Editing an antibody Fv against an IS110 family transposase

The target is an IS110 family transposase from Enterobacterales, possibly a single domain of it: MCTLGIDVSKNKIDLCLLTAGPGGKKKHKVLTNEPAVARKVVDWLNAQKCVPESVTVVLEATGIYHENLAYGLHEAGVSVCMANPCRAREF

The starting Fv, with its heavy and light chains each numbered sequentially: VH: EVQLQQSGPDLVKPGASVKISCKTSGYKISFYDAHWVKQSHGKSLEWIGGIDGFDDKTSYNQKFKDKATMTVDKSSSTGYMELRSLTSEDSAVYYCTRYIRLSENGGYLLYWGQGTLVTVSS VL: DIQMTQTTSSLSASLGDRVTITCSASQGVSNYLNWYQQKPDGTVKLLIYYADDLNSGVPSRFSGSGSGTDYSLTISNLEPEDIATYYCQQDSSSPSTFGGGTKLEIK

Predicted complex (target, then binder):
Amino acid sequence: MCTLGIDVSKNKIDLCLLTAGPGGKKKHKVLTNEPAVARKVVDWLNAQKCVPESVTVVLEATGIYHENLAYGLHEAGVSVCMANPCRAREF
Amino acid sequence: EVQLQQSGPDLVKPGASVKISCKTSGYKISFYDAHWVKQSHGKSLEWIGGIDGFDDKTSYNQKFKDKATMTVDKSSSTGYMELRSLTSEDSAVYYCTRYIRLSENGGYLLYWGQGTLVTVSS
Amino acid sequence: DIQMTQTTSSLSASLGDRVTITCSASQGVSNYLNWYQQKPDGTVKLLIYYADDLNSGVPSRFSGSGSGTDYSLTISNLEPEDIATYYCQQDSSSPSTFGGGTKLEIK
Repeated sequence: MCTLGIDVSKNKIDLCLLTAGPGGKKKHKVLTNEPAVARKVVDWLNAQKCVPESVTVVLEATGIYHENLAYGLHEAGVSVCMANPCRAREF
Repeated sequence: EVQLQQSGPDLVKPGASVKISCKTSGYKISFYDAHWVKQSHGKSLEWIGGIDGFDDKTSYNQKFKDKATMTVDKSSSTGYMELRSLTSEDSAVYYCTRYIRLSENGGYLLYWGQGTLVTVSS
Repeated sequence: DIQMTQTTSSLSASLGDRVTITCSASQGVSNYLNWYQQKPDGTVKLLIYYADDLNSGVPSRFSGSGSGTDYSLTISNLEPEDIATYYCQQDSSSPSTFGGGTKLEIK
């Protein structure tokens, strides 16, 4: 199981991926926060051999800049959870 | 649960066309590539081509370039493949698949539809 | 086009056996080599991708190996549900191509 943390800002998102396995590797990537960004996250997950449907994403919910990404990832079949500073437990 | 549900079997006349559908559930086709594979009776699998569900870009096996046309309807999360000018050589089972791109150099076919039998009568 | 060759078209084995199915390419495929299982009812599943990566939900008795032009699929403890035809596929060069298949039967 792969776990993905995303820190979302106006112009960029910072990805931190922990891949499955006993000594799971930590990988990071920065992407431009644009309308197609959810597809690019999915493409990156696939390249890391993380099937999107088996990934849990934790998003930092600051302001409104994360809403498009969260919706897109959900449509791609990714489990999305929200984290501090917001009340994200409902995902 | 990921599913690729294909349209049912078709019996068609030579020279006609058939359009096979592939409805995805558990994900939106607009986020992935759909690839199509042919299997004639008693023969191996042949790759027909792929379509990027995001931007509709296609890649065809040259053998099928003048035979097959792939499209995607994003609103219904459904891929389509039309086969035209049918002959007996087109009688086969056709699979839709969700392609996973590992890199710019290649990938694999993760999820497969159940297959659609096309029979071209004489 | 890269030709994929599975020299054994049919293979008989006993339950519990270790079975190896081979696949060779007419040129190197840089580990973009996948294995698929097709059941008698036509259902197709991915077993192994990128030469040796096991797909999620596939039993650990399946493994892949090889590099360059020569690849293998191994079933370490044959079970009744493993009756199927096994296909290799290269996706290193367009068009993607498949081997001729190896039909596995239980004695």

All structures and binding effects described here come from prediction, not measurement.

The first mutant was heavy K28I, in CDR-H1. Lys28 lay against target Glu75, and their backbones shared a hydrogen bond. The thing to know about K28I is that it was predicted to weaken the interaction greatly. The Fv could no longer be placed reliably on the target. Isoleucine can make the same backbone bond, so the contacts did not explain the loss, though its branched side chain may have fitted poorly. The starting design remained the baseline.

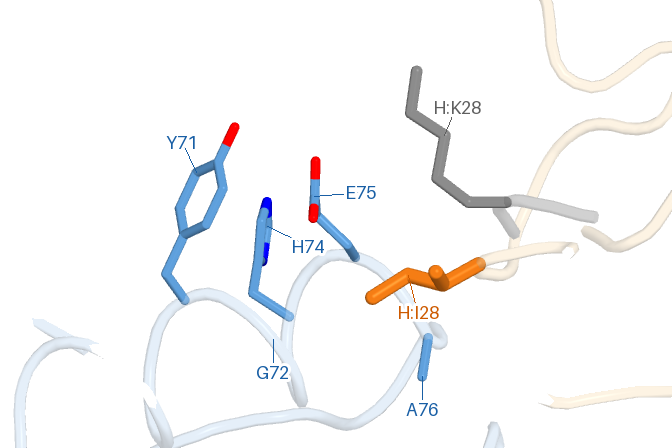
Heavy K28I laid onto the earlier pose near target Glu75 and Ala76, with the old side chain gray, the new one orange and target residues blue. In every panel, a dashed line is a polar contact in that particular model; the text follows the consensus of the predictions, so the two can differ.

Light D53W replaced a CDR-L2 aspartate that rested on target Lys49 and formed a salt bridge with it. The predicted binding verdict was much worse. No dependable pose emerged, and the edit was dropped. Tryptophan cannot pair with a positive charge, and this version of the interface may have relied on that pairing.

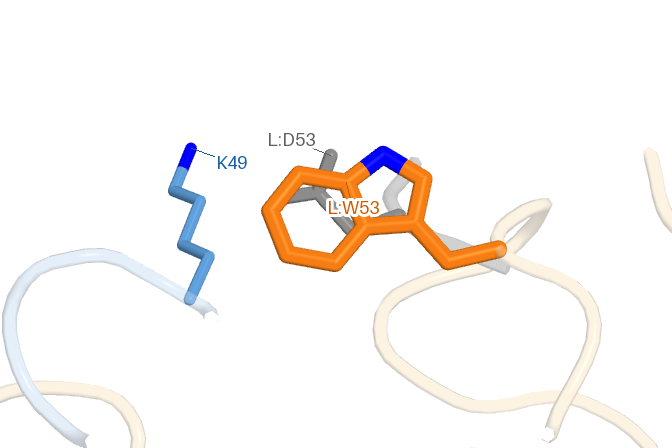
Light D53W beside target Lys49.

Next came heavy G26S/light Y49R. Gly26, in CDR-H1, grazed target Glu53 and Gly77, while framework Tyr49 lay against target Lys49. For this mutant, predicted affinity stayed about level with the baseline. Ser26 only brushed Gly77. Arg49 kept the contact with Lys49 and added a hydrogen bond to its backbone, but heavy Tyr32 lost its packing against target Pro52. Gains and losses may have cancelled, and neither edit was kept.

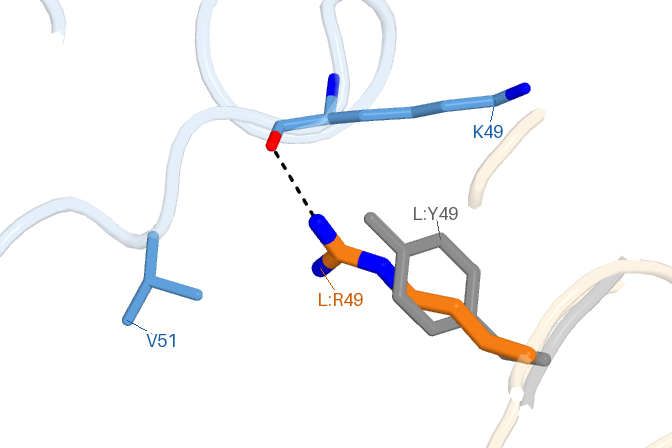
Light Y49R with target Lys49 and Val51.

Heavy Y27S/A34V changed two CDR-H1 residues. Tyr27 skimmed target Glu53, Glu75 and Ala76, and Ala34 had no lasting target contact. The mutant's modelled grip was tighter than before. Ser27 settled against Ala76, while Val34 stayed out of contact. Heavy Tyr111 gained a hydrogen bond to Glu53, and heavy Tyr32 lost contact with target Val42. A smaller residue at 27 may have let the loop sit closer, but neither edit was tested alone. The pair became the baseline.

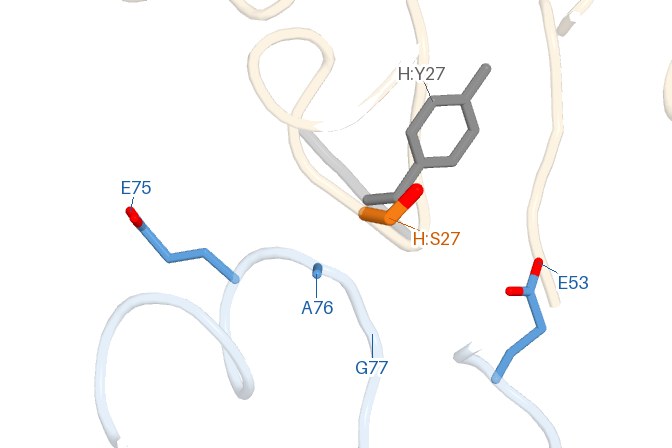
Heavy Y27S with target Glu53, Glu75, Ala76 and Gly77.

Heavy D33W replaced a CDR-H1 aspartate that formed a salt bridge with target Arg39. This edit was predicted to strengthen the interaction greatly. Trp33 made only glancing contact with Arg39, while heavy Ser27 gained a hydrogen bond to target Glu53 and heavy Tyr111 lost its packing there. These contacts did not account for so large a gain. Heavy Asp52 also paired with Arg39, so the charge at 33 may have been dispensable. D33W joined the baseline.

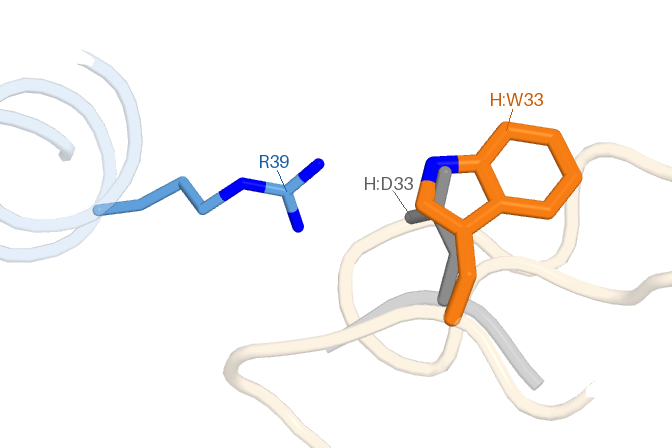
Heavy D33W beside target Arg39.

Heavy D52T, in CDR-H2, replaced that other salt-bridge partner of target Arg39. The computed verdict on binding was far worse. The model found no convincing placement for the Fv. With Asp33 already gone, a neutral threonine probably left the arginine without a countercharge. Asp52 stayed.

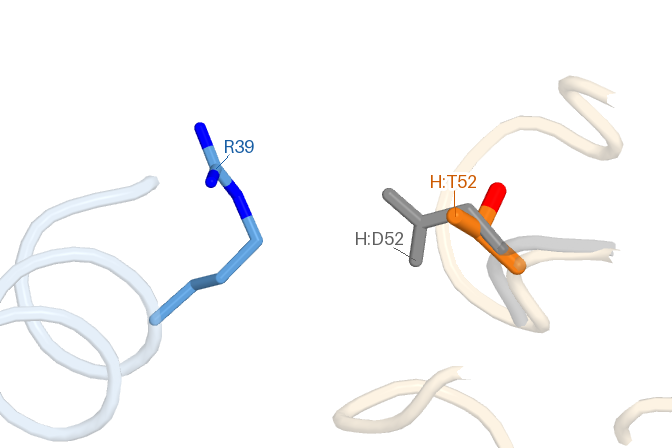
Heavy D52T beside target Arg39.

Heavy F54I altered a CDR-H2 residue that lay against target Ala36 and Arg39. Expected affinity fell sharply relative to the baseline. The pose became uncertain, and the edit was discarded. A flat aromatic ring can cover an arginine side chain, and branched isoleucine, although hydrophobic, probably could not supply the same surface.

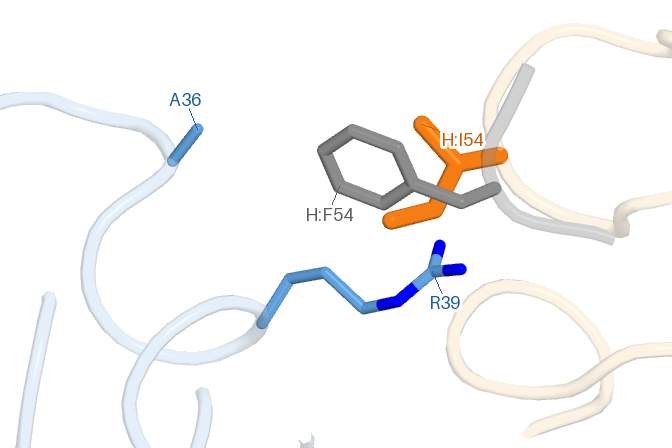
Heavy F54I with target Ala36 and Arg39.

Heavy S27E/F31Q returned to CDR-H1. Ser27 hydrogen-bonded to target Glu53 and touched Ala76, while Phe31 nestled among the target's helical residues Ala38, Arg39, Gly72, Glu75 and Ala76. The predicted grip was far looser than before. No trustworthy pose remained. Glutamate may have been repelled by Glu53, and glutamine may have filled the phenylalanine's site poorly, but the two effects could not be separated. Both edits were dropped.

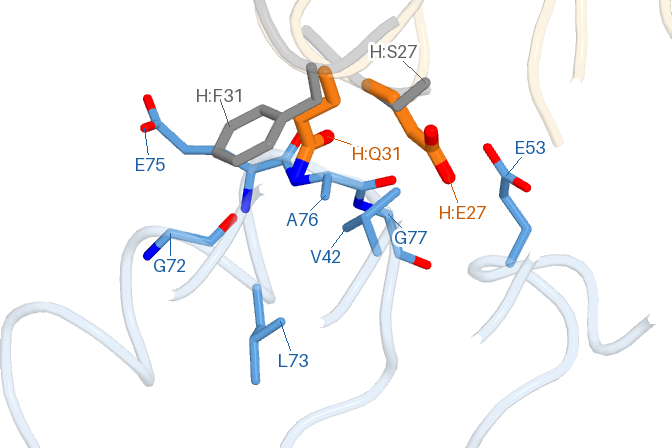
Heavy S27E/F31Q laid onto the earlier pose near target Val42, Glu53, Gly72, Glu75 and Ala76.

Light Y50F removed the hydroxyl from a CDR-L2 tyrosine that just reached target Lys49. It was predicted to leave the interaction essentially alone. Phe50 made the same faint contact, suggesting that the hydroxyl contributed little. The baseline was unchanged.

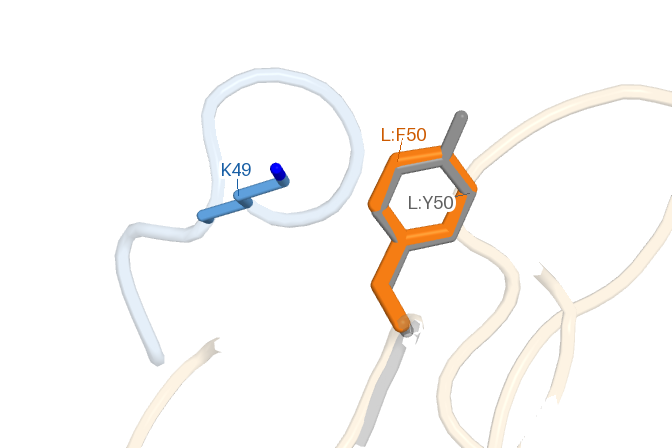
Light Y50F beside target Lys49.

Heavy K28H/F54Y changed the lysine that touched and backbone-bonded to target Glu75, along with the ring against target Ala36 and Arg39. The predicted binding verdict was steady. Both new residues reproduced the old contacts. At target Glu53, heavy Tyr111 regained its packing and heavy Ser27 lost its hydrogen bond. Tyrosine probably sufficed because it preserved the ring that isoleucine lacked. Neither edit was carried forward.

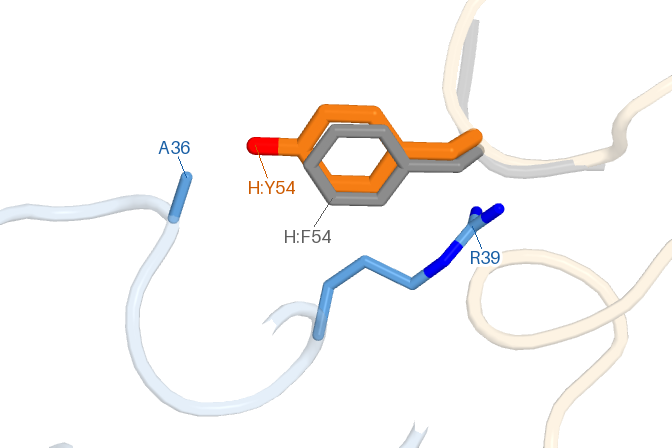
Heavy F54Y with target Ala36 and Arg39.

Heavy K28S put a short polar residue in place of the lysine beside target Glu75. Computed affinity stayed roughly level. Ser28 retained both the packing and the backbone hydrogen bond, which suggested that lysine's length and charge mattered little. The baseline kept Lys28.

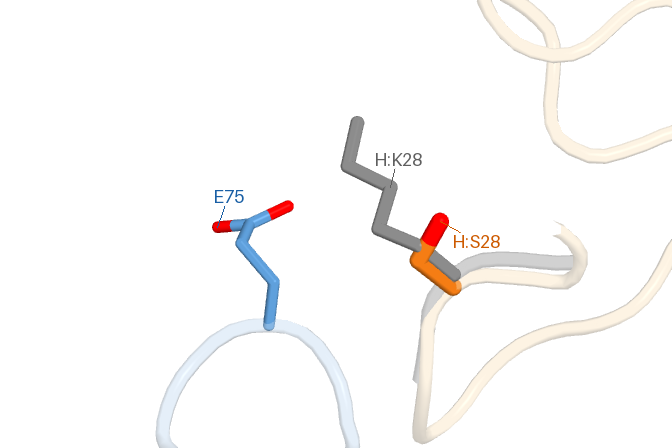
Heavy K28S beside target Glu75.

Heavy Y111N replaced a CDR-H3 tyrosine that hydrogen-bonded to target Glu53. The mutant's grip was predicted to be tighter than before. Asn111 had no lasting target contact, but CDR-H1 engaged differently. Ser27 traded its Glu53 bond and Ala76 packing for a hydrogen bond to the Ala76 backbone. The backbone of Ser30 bonded to target Arg39, and Phe31 reached target Val42. Removing the bulky ring may have let this loop seat better. Y111N entered the baseline.

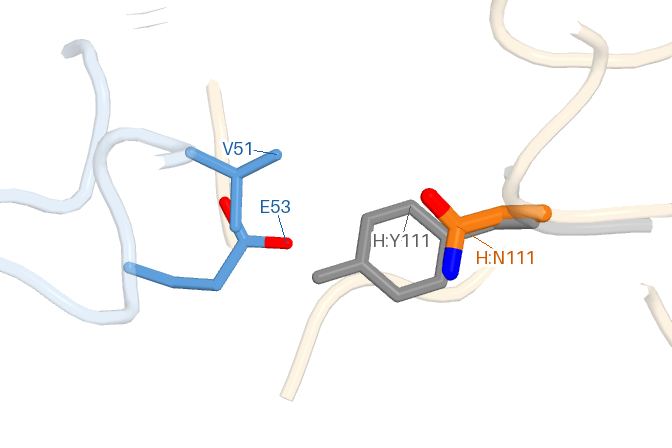
Heavy Y111N with target Val51 and Glu53.

Light D53W was then tried on this baseline, where Asp53 still touched target Lys49 and formed a salt bridge with it. This time the edit was predicted to leave the interaction much as it was. Trp53 lost the bridge but still lay against the lysine. The improved heavy-chain interface may have made the bridge expendable, a reminder that an edit's effect can depend on its background. Asp53 was retained.

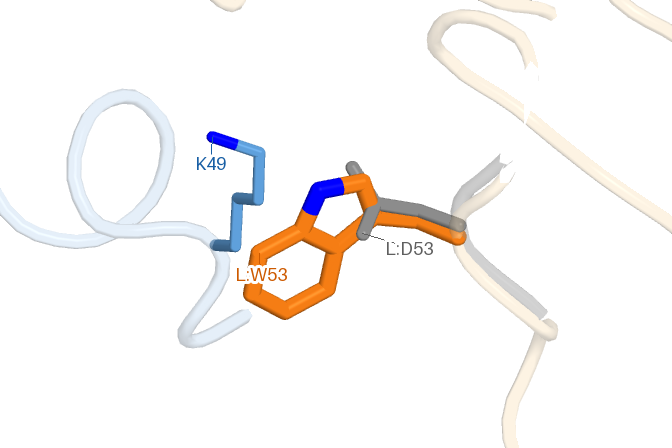
Light D53W beside target Lys49.

Heavy K28P again replaced the lysine that touched target Glu75 and shared a backbone bond with it. The modelled verdict on binding was worse. Pro28 kept the packing but lost the hydrogen bond, probably because proline has no backbone NH to donate. The edit was dropped.

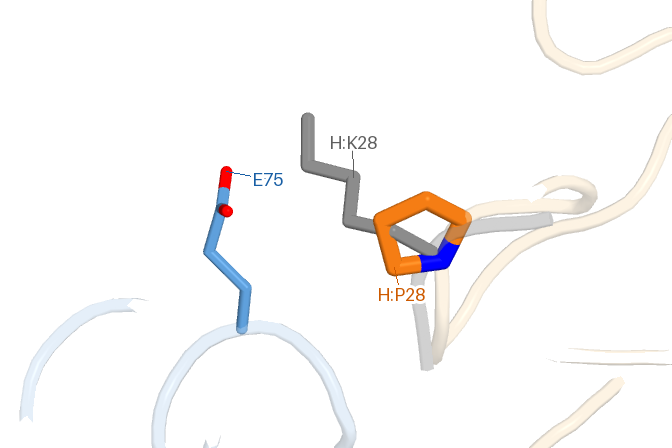
Heavy K28P beside target Glu75.

Heavy L110K changed a CDR-H3 leucine that only brushed target Val51 and Glu53. Predicted affinity stayed about level. Lys110 rested against Val51 but formed no salt bridge with Glu53, so its charge apparently added little. The baseline stood.

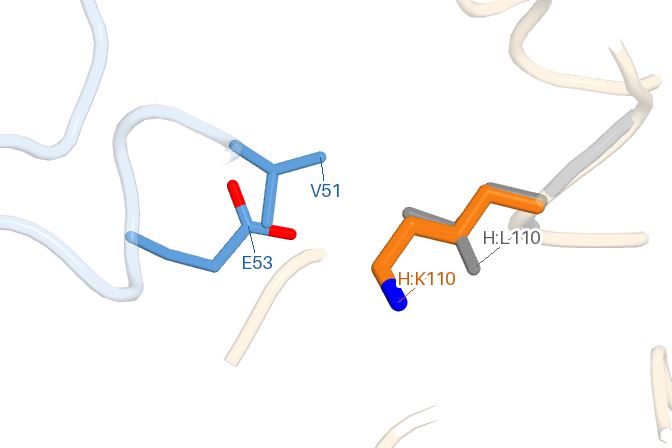
Heavy L110K with target Val51 and Glu53.

The best design carried heavy Y27S/D33W/A34V/Y111N and the original light chain. It had a confidently modelled interface and was predicted to bind far better than the start: VH: EVQLQQSGPDLVKPGASVKISCKTSGSKISFYWVHWVKQSHGKSLEWIGGIDGFDDKTSYNQKFKDKATMTVDKSSSTGYMELRSLTSEDSAVYYCTRYIRLSENGGYLLNWGQGTLVTVSS VL: DIQMTQTTSSLSASLGDRVTITCSASQGVSNYLNWYQQKPDGTVKLLIYYADDLNSGVPSRFSGSGSGTDYSLTISNLEPEDIATYYCQQDSSSPSTFGGGTKLEIK

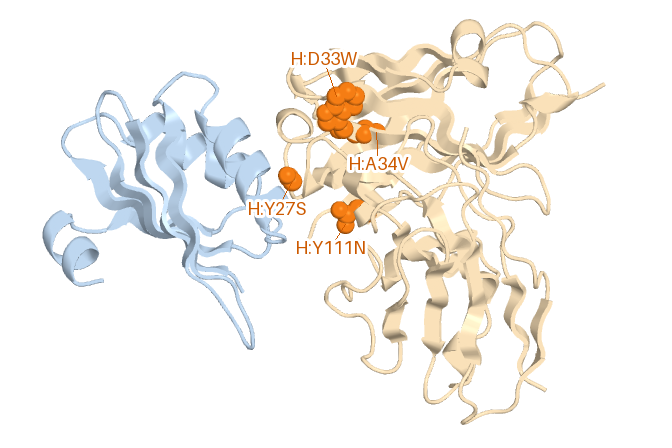
The final complex, with the target pale blue, the binder pale orange and side chains that differ from the start as orange spheres.

Against this target, the predictions favored surrounding Arg39 with an acid at heavy 52, an aromatic ring at heavy 54, and heavy Phe31, which also spanned the helical patch around Val42 and Ala76. At heavy 33, they preferred tryptophan to a second acid. Heavy 28 needed its backbone bond to target Glu75 and accepted lysine, histidine or serine. Smaller polar residues suited heavy 111 and, alongside Val34, heavy 27.

The rest of the modelled interface included heavy Arg98 paired with target Glu53 and heavy Ile100 against target Asn46 and Val51, neither of them tested. Heavy Leu102, light Tyr49 and light Asp53 gathered around target Lys49, where the salt bridge appeared to matter only in the earlier background. The predictions argued against isoleucine or proline at heavy 28, losing the acid at heavy 52 or the ring at heavy 54, and combining heavy Glu27 with Gln31.